Client: The target is the antitoxin VbhA domain-containing protein from Hyphomicrobiales.

Target sequence: MASTLEKARISDAEMKKRRRLVNSADHSNAMEGLKRDPATDHIFKAFIRGEIEATDIVPMLKEFRAANG

Starting nanobody, numbered sequentially: QVQLQESGGGLVQAGGSLRLSCAASGGTDNVVLLAWFRQAPGKAREFAAGIWVKLGSPDYEDSVKGRFTISRDNAKNTMYLQMNSLKPEDTAVYYCAAGVRIPTGGGTIPSFKWYWGKGTQVTVSS

Here is the predicted structure of the unmutated complex.
């Protein structure tokens, strides 16, 4: 196995860490009266799975919501 | 920049099947998500299904889950939507869309932009 190649999929430990981050963001949004929608679910699930990075979330949410109109 | 061409739309009876194709060409670097959106007459455009480029995971809206299957052929740069058990409420213009990450100058937070095909009509008769 080429040890220097970054694997496409992230570790289980990293996925759990990402899920904790998403759960914290959901609590903060609820505290500020923000609603979560299906677009939000798809984007956060993708982040947890490692399809995107944390810096992608906000811009993708914005444009994903705009596309549903 | 990426260009998208849909095909495979048409008229089909309820319970029938169609397979949509979306051929991607041009700059496909930084494409993060390939998706199908649909817009029924008099309704807002909505996400129906998507496939994430990095790991290949599919995502579906609840209304199509279990009936629609999204897939990708990387060798042909083509995405497919297999639509089974079609219902009259699936009648819509279906748009292929590519979500592209655009790095911002000097910043760490990128922009994201959708590029759209022209759409293909799907009509499901009762």
């Amino acid at each position: 196995m080429a040890s220097t190649l970054e694997k496409a999929r992230i570790s289980d430990a990293e996925m759990k860490k990402r899920r904790r981050l998403v759960n914290s963001a959901d609590h903060s949004n609820a505290m500020e009266g923000l609603k979560r929608d299906p677009a939000t679910d798809h984007i956060f699930k993708a982040f947890i799975r490692g399809e995107i990075e944390a810096t992608d979330i906000v811009p993708m949410l914005k444009e994903f919501r705009a596309a549903n109109g | 920049q990426v260009q998208l061409q849909e095909s495979g739309g048409g008229l089909v009876q309820a319970g029938g099947s169609l397979r949509l194709s979306c051929a991607a060409s041009g700059g496909t670097d930084n494409v993060v998500l390939l998706a199908w959106f649909r817009q029924a007459p008099g309704k807002a455009r909505e996400f129906a299904a998507g496939i994430w480029v990095k790991l290949g995971s599919p995502d579906y809206e609840d209304s199509v889950k279990g009936r629609f299957t999204i897939s990708r052929d990387n060798a042909k740069n083509t995405m497919y939507l297999q639509m089974n058990s079609l219902k009259p409420e699936d009648t819509a213009v279906y748009y292929c869309a590519a979500g592209v990450r655009i790095p911002t100058g000097g910043g760490t937070i990128p922009s994201f932009k959708w590029y759209w095909g022209k759409g293909t009509q799907v009509t499901v008769s009762s």

Consultant: All structures and binding changes discussed here are computed predictions, unconfirmed by measurement.

Client: The first design changes the nanobody's Lys54 to Asn and Leu55 to Ala, in CDR2. Lys54 forms a salt bridge with target Glu53 and hydrogen-bonds to Gly50's backbone; Leu55 rests against target Ala8, Arg9, Gly50 and Glu51. What happens?

Consultant: Predicted affinity decreases sharply. Both positions make backbone hydrogen bonds to Glu51, but the salt bridge and Gly50 bond vanish, and Ala55 packs only against Ala8. Either shortened side chain could be responsible.

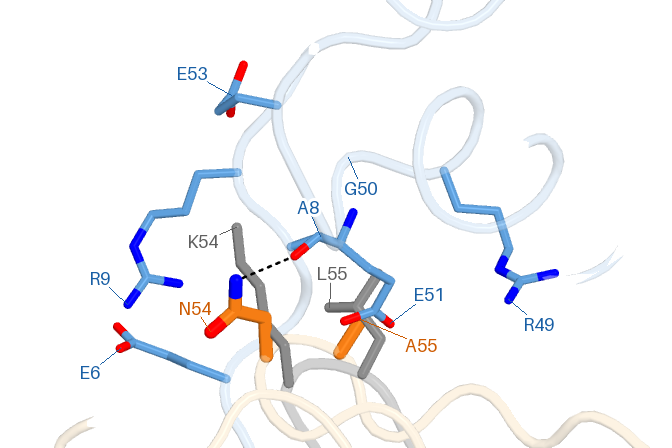
Lys54 to Asn and Leu55 to Ala near target Ala8, Arg9, Glu51 and Glu53, with old side chains gray, new ones orange and target residues blue. In every panel, a dashed line is a polar contact in that particular model; the discussion ignores those that don't recur across predictions.

Client: What about Leu55 to Tyr alone, on that same target patch?

Consultant: The calculation shows no clear preference. Tyrosine keeps leucine's contacts, suggesting room for a larger side chain but no reward for it. The starting nanobody remains the parent, the best design so far.

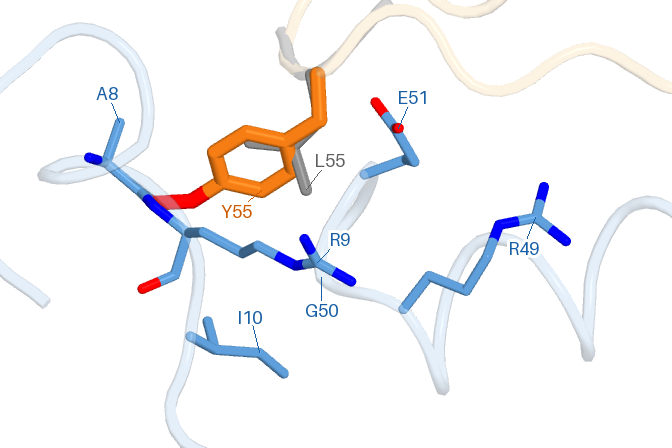
Leu55 to Tyr beside target Ala8, Arg9, Gly50 and Glu51.

Client: And Leu55 to Ile with Ser57 to Met? Ser57 lies against target Arg49 and Glu51, hydrogen-bonding to both.

Consultant: Predicted affinity is about the same. Ile55 covers leucine's patch. Met57 gives up the side-chain hydrogen bonds but retains the packing and a backbone bond to Glu51, which may be enough.

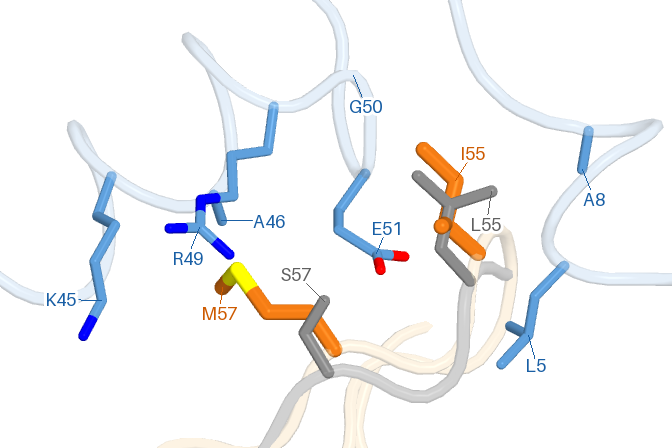
Leu55 to Ile and Ser57 to Met near target Ala8, Arg49 and Glu51.

Client: Next are Asp59 to Ile in CDR2 and Pro110 to Ile in CDR3. Asp59 touches target His42 and pairs with Arg49's charge; Pro110 sits against target Thr55.

Consultant: The pair is neither favored nor disfavored by the calculation. Ile59 still meets His42 without the salt bridge, while Ile110 only grazes the target. That salt bridge appears dispensable in this combination.

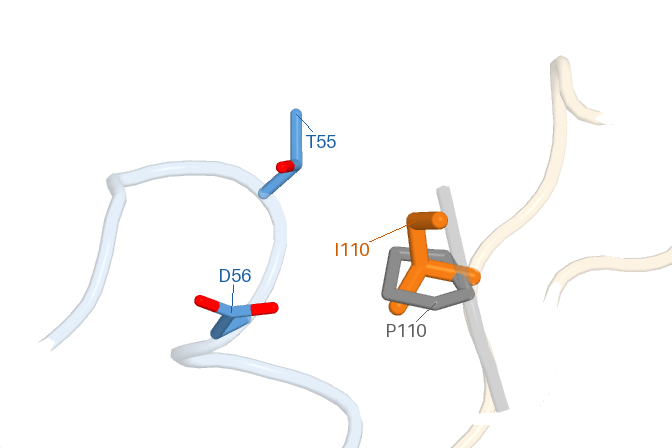
Pro110 to Ile beside target Thr55 and Asp56.

Client: What of Trp114 to Tyr in CDR3? The tryptophan lies on the target helix bearing Glu63, Phe64 and Ala67, and hydrogen-bonds to Glu63's backbone.

Consultant: Predicted affinity increases, and this becomes the parent. Tyr114 touches only Glu63 and Ala67, but the nanobody's framework Phe37 now reaches target Phe64 and Asn68, and its Trp52 reaches His42. Some other contacts disappear, yet the smaller ring may let its neighbors settle more snugly.

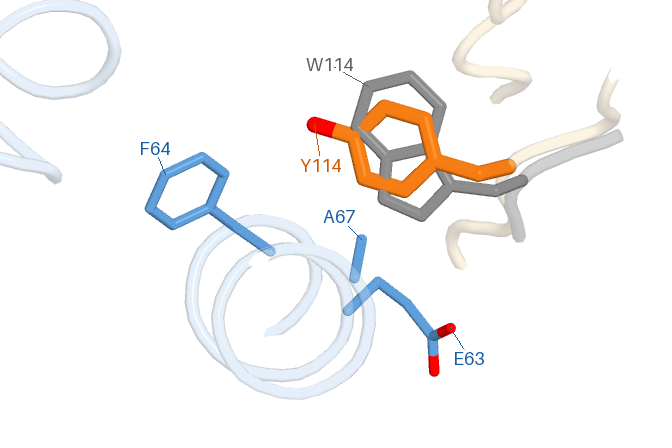
Trp114 to Tyr against target Glu63, Phe64 and Ala67.

Client: Suppose we combine Phe112 to Arg with Tyr114 to Trp. Phe112, also in CDR3, covers target Pro59, Met60 and Glu63, while Tyr114 meets Glu63 and Ala67.

Consultant: That is strongly disfavored by the calculation, although Arg112 keeps those neighbors and adds a salt bridge to target Asp56. Trp114 regains its hydrogen bond but undoes the earlier improvement. Placing a charge over nonpolar Pro59 and Met60 may add to the cost.

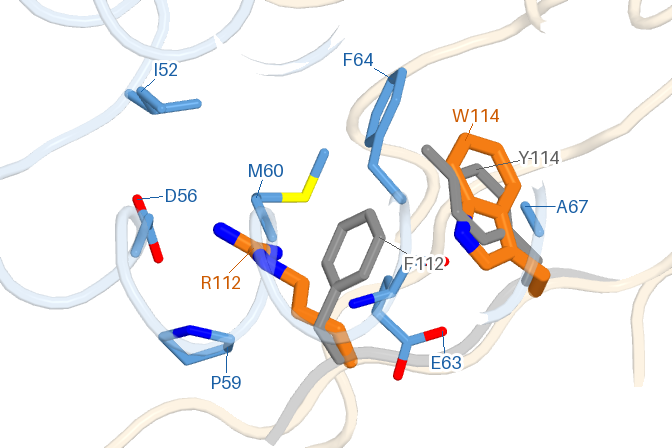
Phe112 to Arg and Tyr114 to Trp near target Asp56, Pro59, Met60, Glu63 and Phe64.

Client: How does Arg101 to Pro fare? This CDR3 arginine forms a salt bridge with target Asp56.

Consultant: There is a large decrease in predicted affinity. Proline makes no lasting contact with the target. The missing charge pair is the likely cause, though proline could also distort the loop.

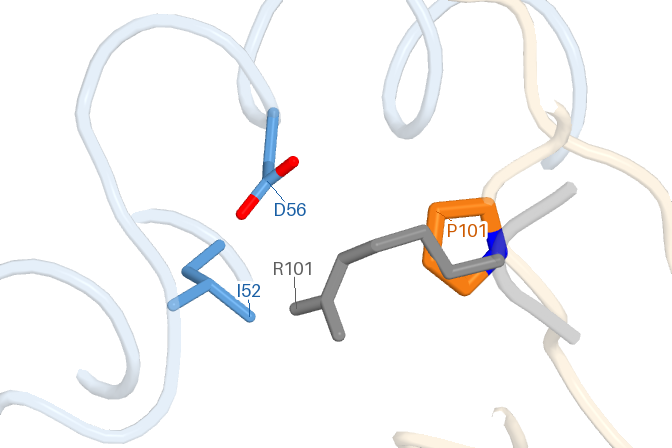
Arg101 to Pro near target Ile52 and Asp56.

Client: And Ser57 to Gly? In the parent, serine hydrogen-bonds to target Arg49 and Glu51 and leans on Arg49.

Consultant: Predicted affinity decreases steeply. Only the backbone bond to Glu51 survives, and framework contacts with the target's C-terminal end are lost too. Since methionine was tolerated, the problem is probably lost packing or a looser loop, more than the missing hydroxyl.

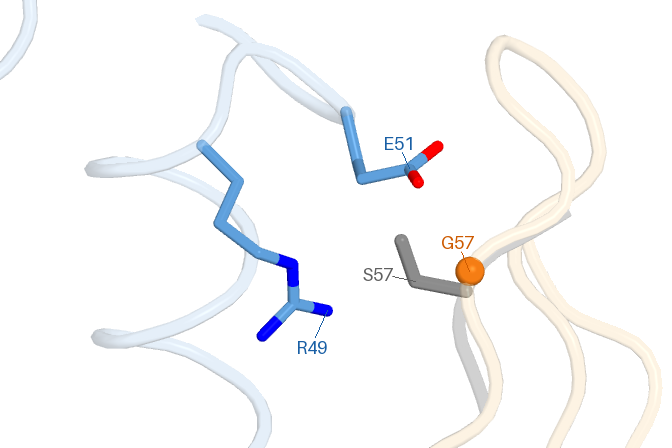
Ser57 to Gly beside target Arg49 and Glu51.

Client: What about Arg101 to Asp with Pro110 to Leu, replacing the partners of target Asp56 and Thr55?

Consultant: The calculation strongly disfavors it. No reliable binding arrangement emerges, so the new contacts are unknown. Asp101 would plausibly repel Asp56, but leucine's share cannot be separated out.

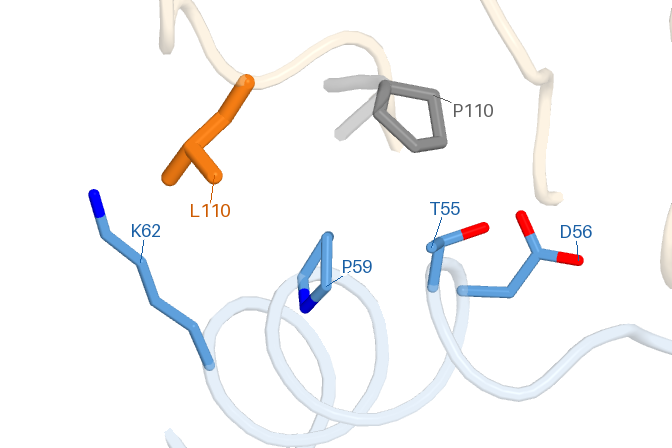
Pro110 to Leu, with the variant laid onto the parent's pose, near target Thr55, Asp56 and Pro59.

Client: Take Pro58 to Ala in CDR2. The proline just brushes target Arg49.

Consultant: Predicted affinity barely moves. Alanine has no persistent target contact, though the nanobody's Gly56 gains a backbone bond to Glu51. Position 58 seems peripheral, and the parent stays as it is.

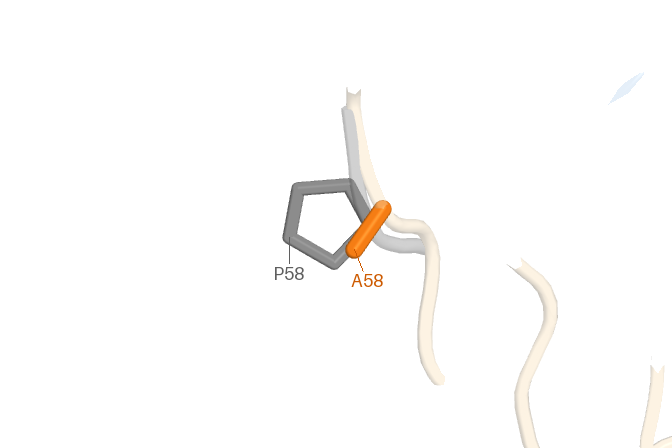
Pro58 to Ala, with no target residue close enough to be drawn.

Client: Now Leu55 to Val with Asp59 to Gly. Here Leu55 contacts target Arg9 and Glu51, and Asp59 contacts His42 and Arg49.

Consultant: Predicted affinity decreases. Valine preserves leucine's contacts, whereas glycine loses the salt bridge and hardly reaches His42. Isoleucine managed without that bridge, so lost packing or added flexibility at 59 may matter more, though valine could contribute.

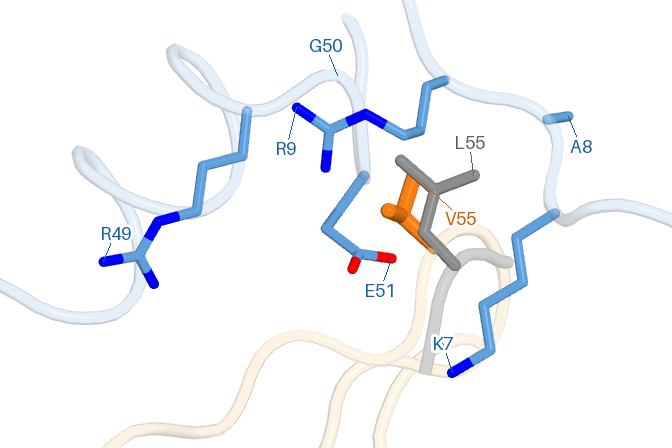
Leu55 to Val beside target Arg9 and Glu51.

Client: What does Phe112 to Gln do, where the ring covers target Pro59, Met60 and Glu63?

Consultant: It is heavily disfavored by the calculation. The complex has no dependable predicted arrangement to inspect. A polar amide is presumably a poor cover for proline and methionine.

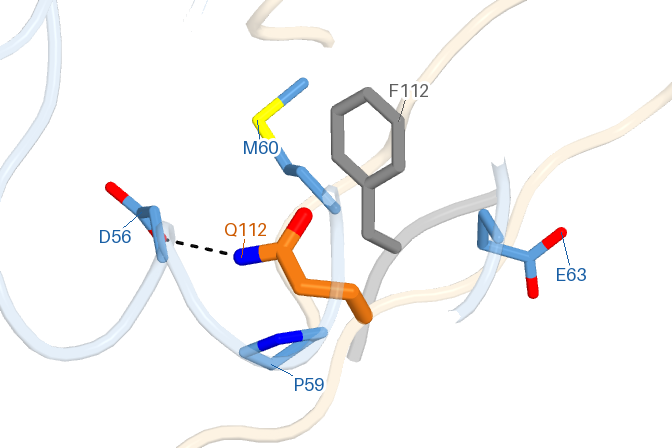
Phe112 to Gln near target Asp56, Pro59, Met60 and Glu63.

Client: And Phe112 to Ile, at the same spot?

Consultant: Predicted affinity decreases greatly. Isoleucine touches target Asp56, Pro59 and Met60 but misses Glu63, and the nanobody's Phe37 and Ala44 lose contacts near the target's C-terminus. Being nonpolar is apparently insufficient; shape may matter too.

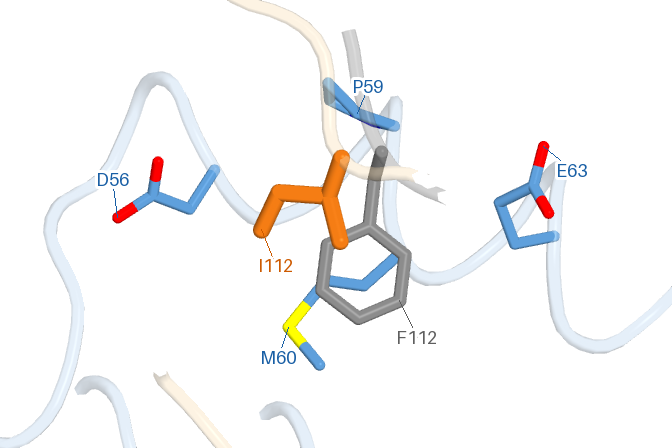
Phe112 to Ile near target Asp56, Pro59, Met60 and Glu63.

Client: Consider Trp52 to Leu with Pro110 to Asn. Trp52, in CDR2, spans target His42, Ala46, Glu51, Ile52 and Met60; Pro110 touches Thr55.

Consultant: The result is a large decrease in predicted affinity. Leu52 meets Ala46, Arg49 and Glu51 but leaves His42, Ile52 and Met60, while Asn110 hydrogen-bonds to target Asp56. I suspect the loss of the broad ring bridging the target's helices, although the replacements are not separated.

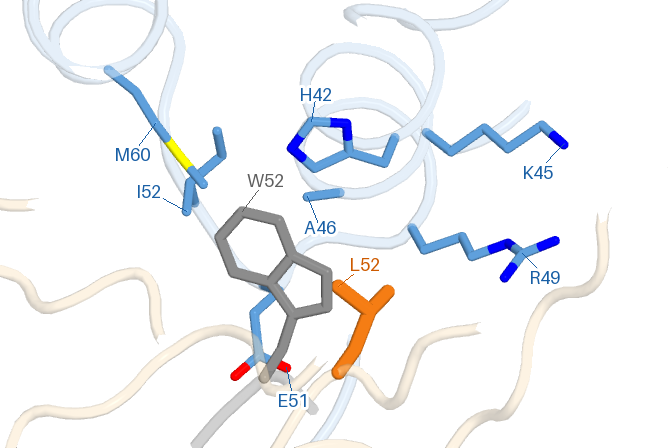
Trp52 to Leu among target His42, Ala46, Arg49, Glu51, Ile52 and Met60.

Client: What about Pro58 to Ala with Gly99 to Leu? Pro58 skims target Arg49, and Gly99, in CDR3, has no stable target contact.

Consultant: This is favored by the calculation, and both replacements enter the parent. Leu99 packs against target Met60; the nanobody's Phe112 also reaches Asp56, and Tyr114 gains a backbone bond to Glu63. Ala58 alone was neutral, so leucine probably supplies the gain by filling space beside a nonpolar side chain.

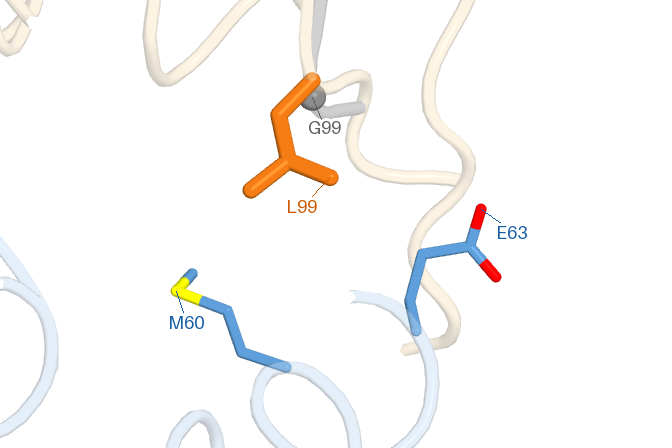
Gly99 to Leu near target Met60 and Glu63.

Client: Next come Asp59 to Ser and Tyr114 to Arg. Asp59 engages target His42 and Arg49, and Tyr114 now lies across Glu63, Phe64 and Ala67.

Consultant: Predicted affinity decreases markedly. Ser59 keeps only His42. Arg114 gains a salt bridge to Glu63 and a hydrogen bond to Asn68, but it and several framework residues lose touch with target Ala67. The new polar bonds may not repay the lost packing, though either replacement could be costly.

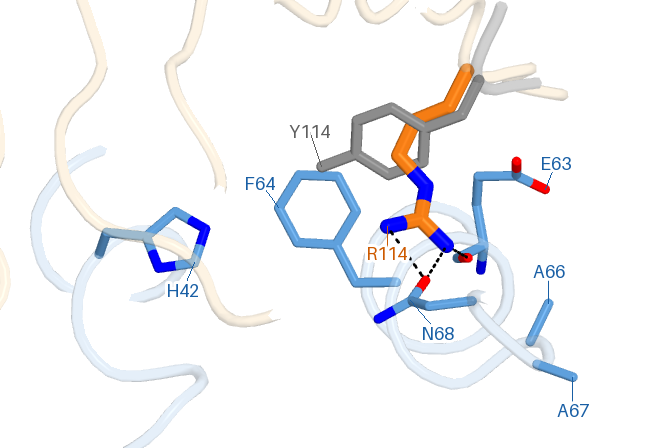
Tyr114 to Arg near target Glu63, Phe64, Ala67 and Asn68.

Client: And Leu33 to Gln with Ser57 to Thr? Leu33, in CDR1, now only grazes target His42, while Ser57 bonds to Arg49 and Glu51.

Consultant: The calculation rates it level with the parent. Gln33 is equally marginal. Thr57 loses the hydrogen bond to Arg49 but still rests against it and bonds to Glu51, consistent with packing being what counts here.

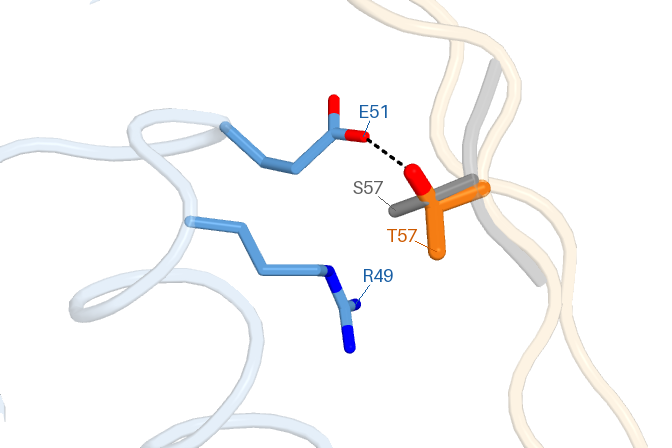
Ser57 to Thr beside target Arg49 and Glu51.

Client: How about Ile109 to Gln and Pro110 to Thr in CDR3? Both lightly touch target Pro59, and Pro110 also brushes Thr55 and Asp56.

Consultant: Predicted affinity is essentially unchanged. Gln109 has no lasting contact and Thr110 only skims Pro59. This stretch probably lies at the rim, where polar residues cost little.

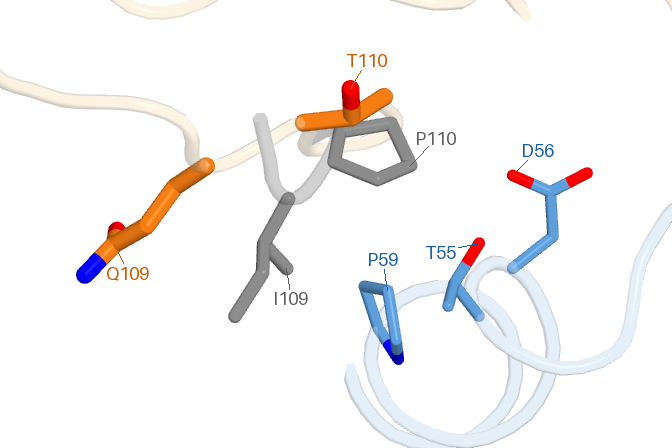
Ile109 to Gln and Pro110 to Thr near target Thr55, Asp56 and Pro59.

Client: And Phe112 to Pro? In this parent, the ring touches target Asp56, Pro59, Met60 and Glu63.

Consultant: The calculation finds little difference, so the parent stands. Proline retains only Pro59 and Met60, and the contacts do not explain why it is tolerated when isoleucine was not. Its compact ring may suit the loop, or Leu99, absent from the earlier designs at 112, may compensate.

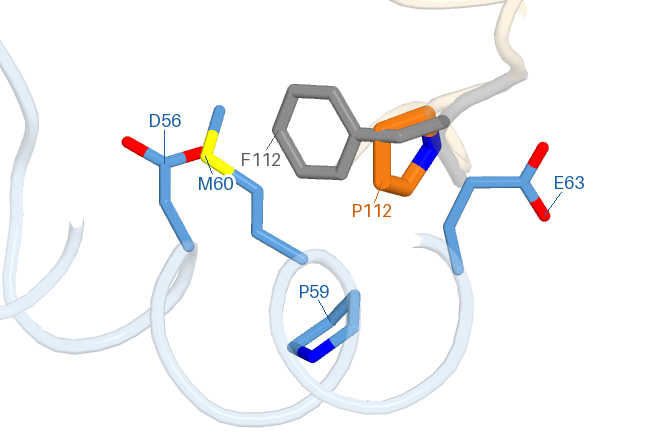
Phe112 to Pro near target Asp56, Pro59, Met60 and Glu63.

Client: Which design is best overall?

Consultant: The one carrying Pro58 to Ala, Gly99 to Leu and Trp114 to Tyr. Its predicted affinity is far higher than the starting nanobody's, and its interface is modelled with confidence.

Final sequence: QVQLQESGGGLVQAGGSLRLSCAASGGTDNVVLLAWFRQAPGKAREFAAGIWVKLGSADYEDSVKGRFTISRDNAKNTMYLQMNSLKPEDTAVYYCAALVRIPTGGGTIPSFKYYWGKGTQVTVSS

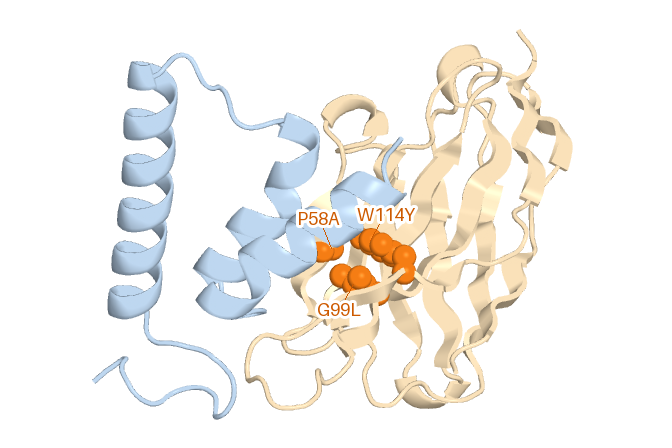
The whole final complex, with the target pale blue, the nanobody pale orange and side chains that differ from the start as orange spheres.

Client: So what does this target want from a binder?

Consultant: The predictions favor close, largely nonpolar packing around target Met60, Phe64 and Ala67. On the nanobody, that means leucine at 99, tyrosine over tryptophan at 114, and probably a broad aromatic at 52. Position 112 suits phenylalanine, with proline tolerated alongside Leu99. Framework Phe37, Arg45, Phe47 and Trp116 hold the target's C-terminal end in the model, though none is varied here.

They also favor Arg101 opposite target Asp56, and a CDR2 whose backbone bonds to target Glu51. That loop is best left with Lys54, a sizeable side chain at 55, serine, threonine or methionine at 57, and aspartate or isoleucine at 59. Nanobody positions 33, 58, 109 and 110 appear more forgiving.

The calculations argue against glycine at 57, removing the positive charge at 101, and glutamine or isoleucine at 112. Less certainly, since those replacements come in pairs, they discourage trimming 52, 54, 55 or 59, and trading the ring at 112 or 114 for arginine, even when a new salt bridge forms.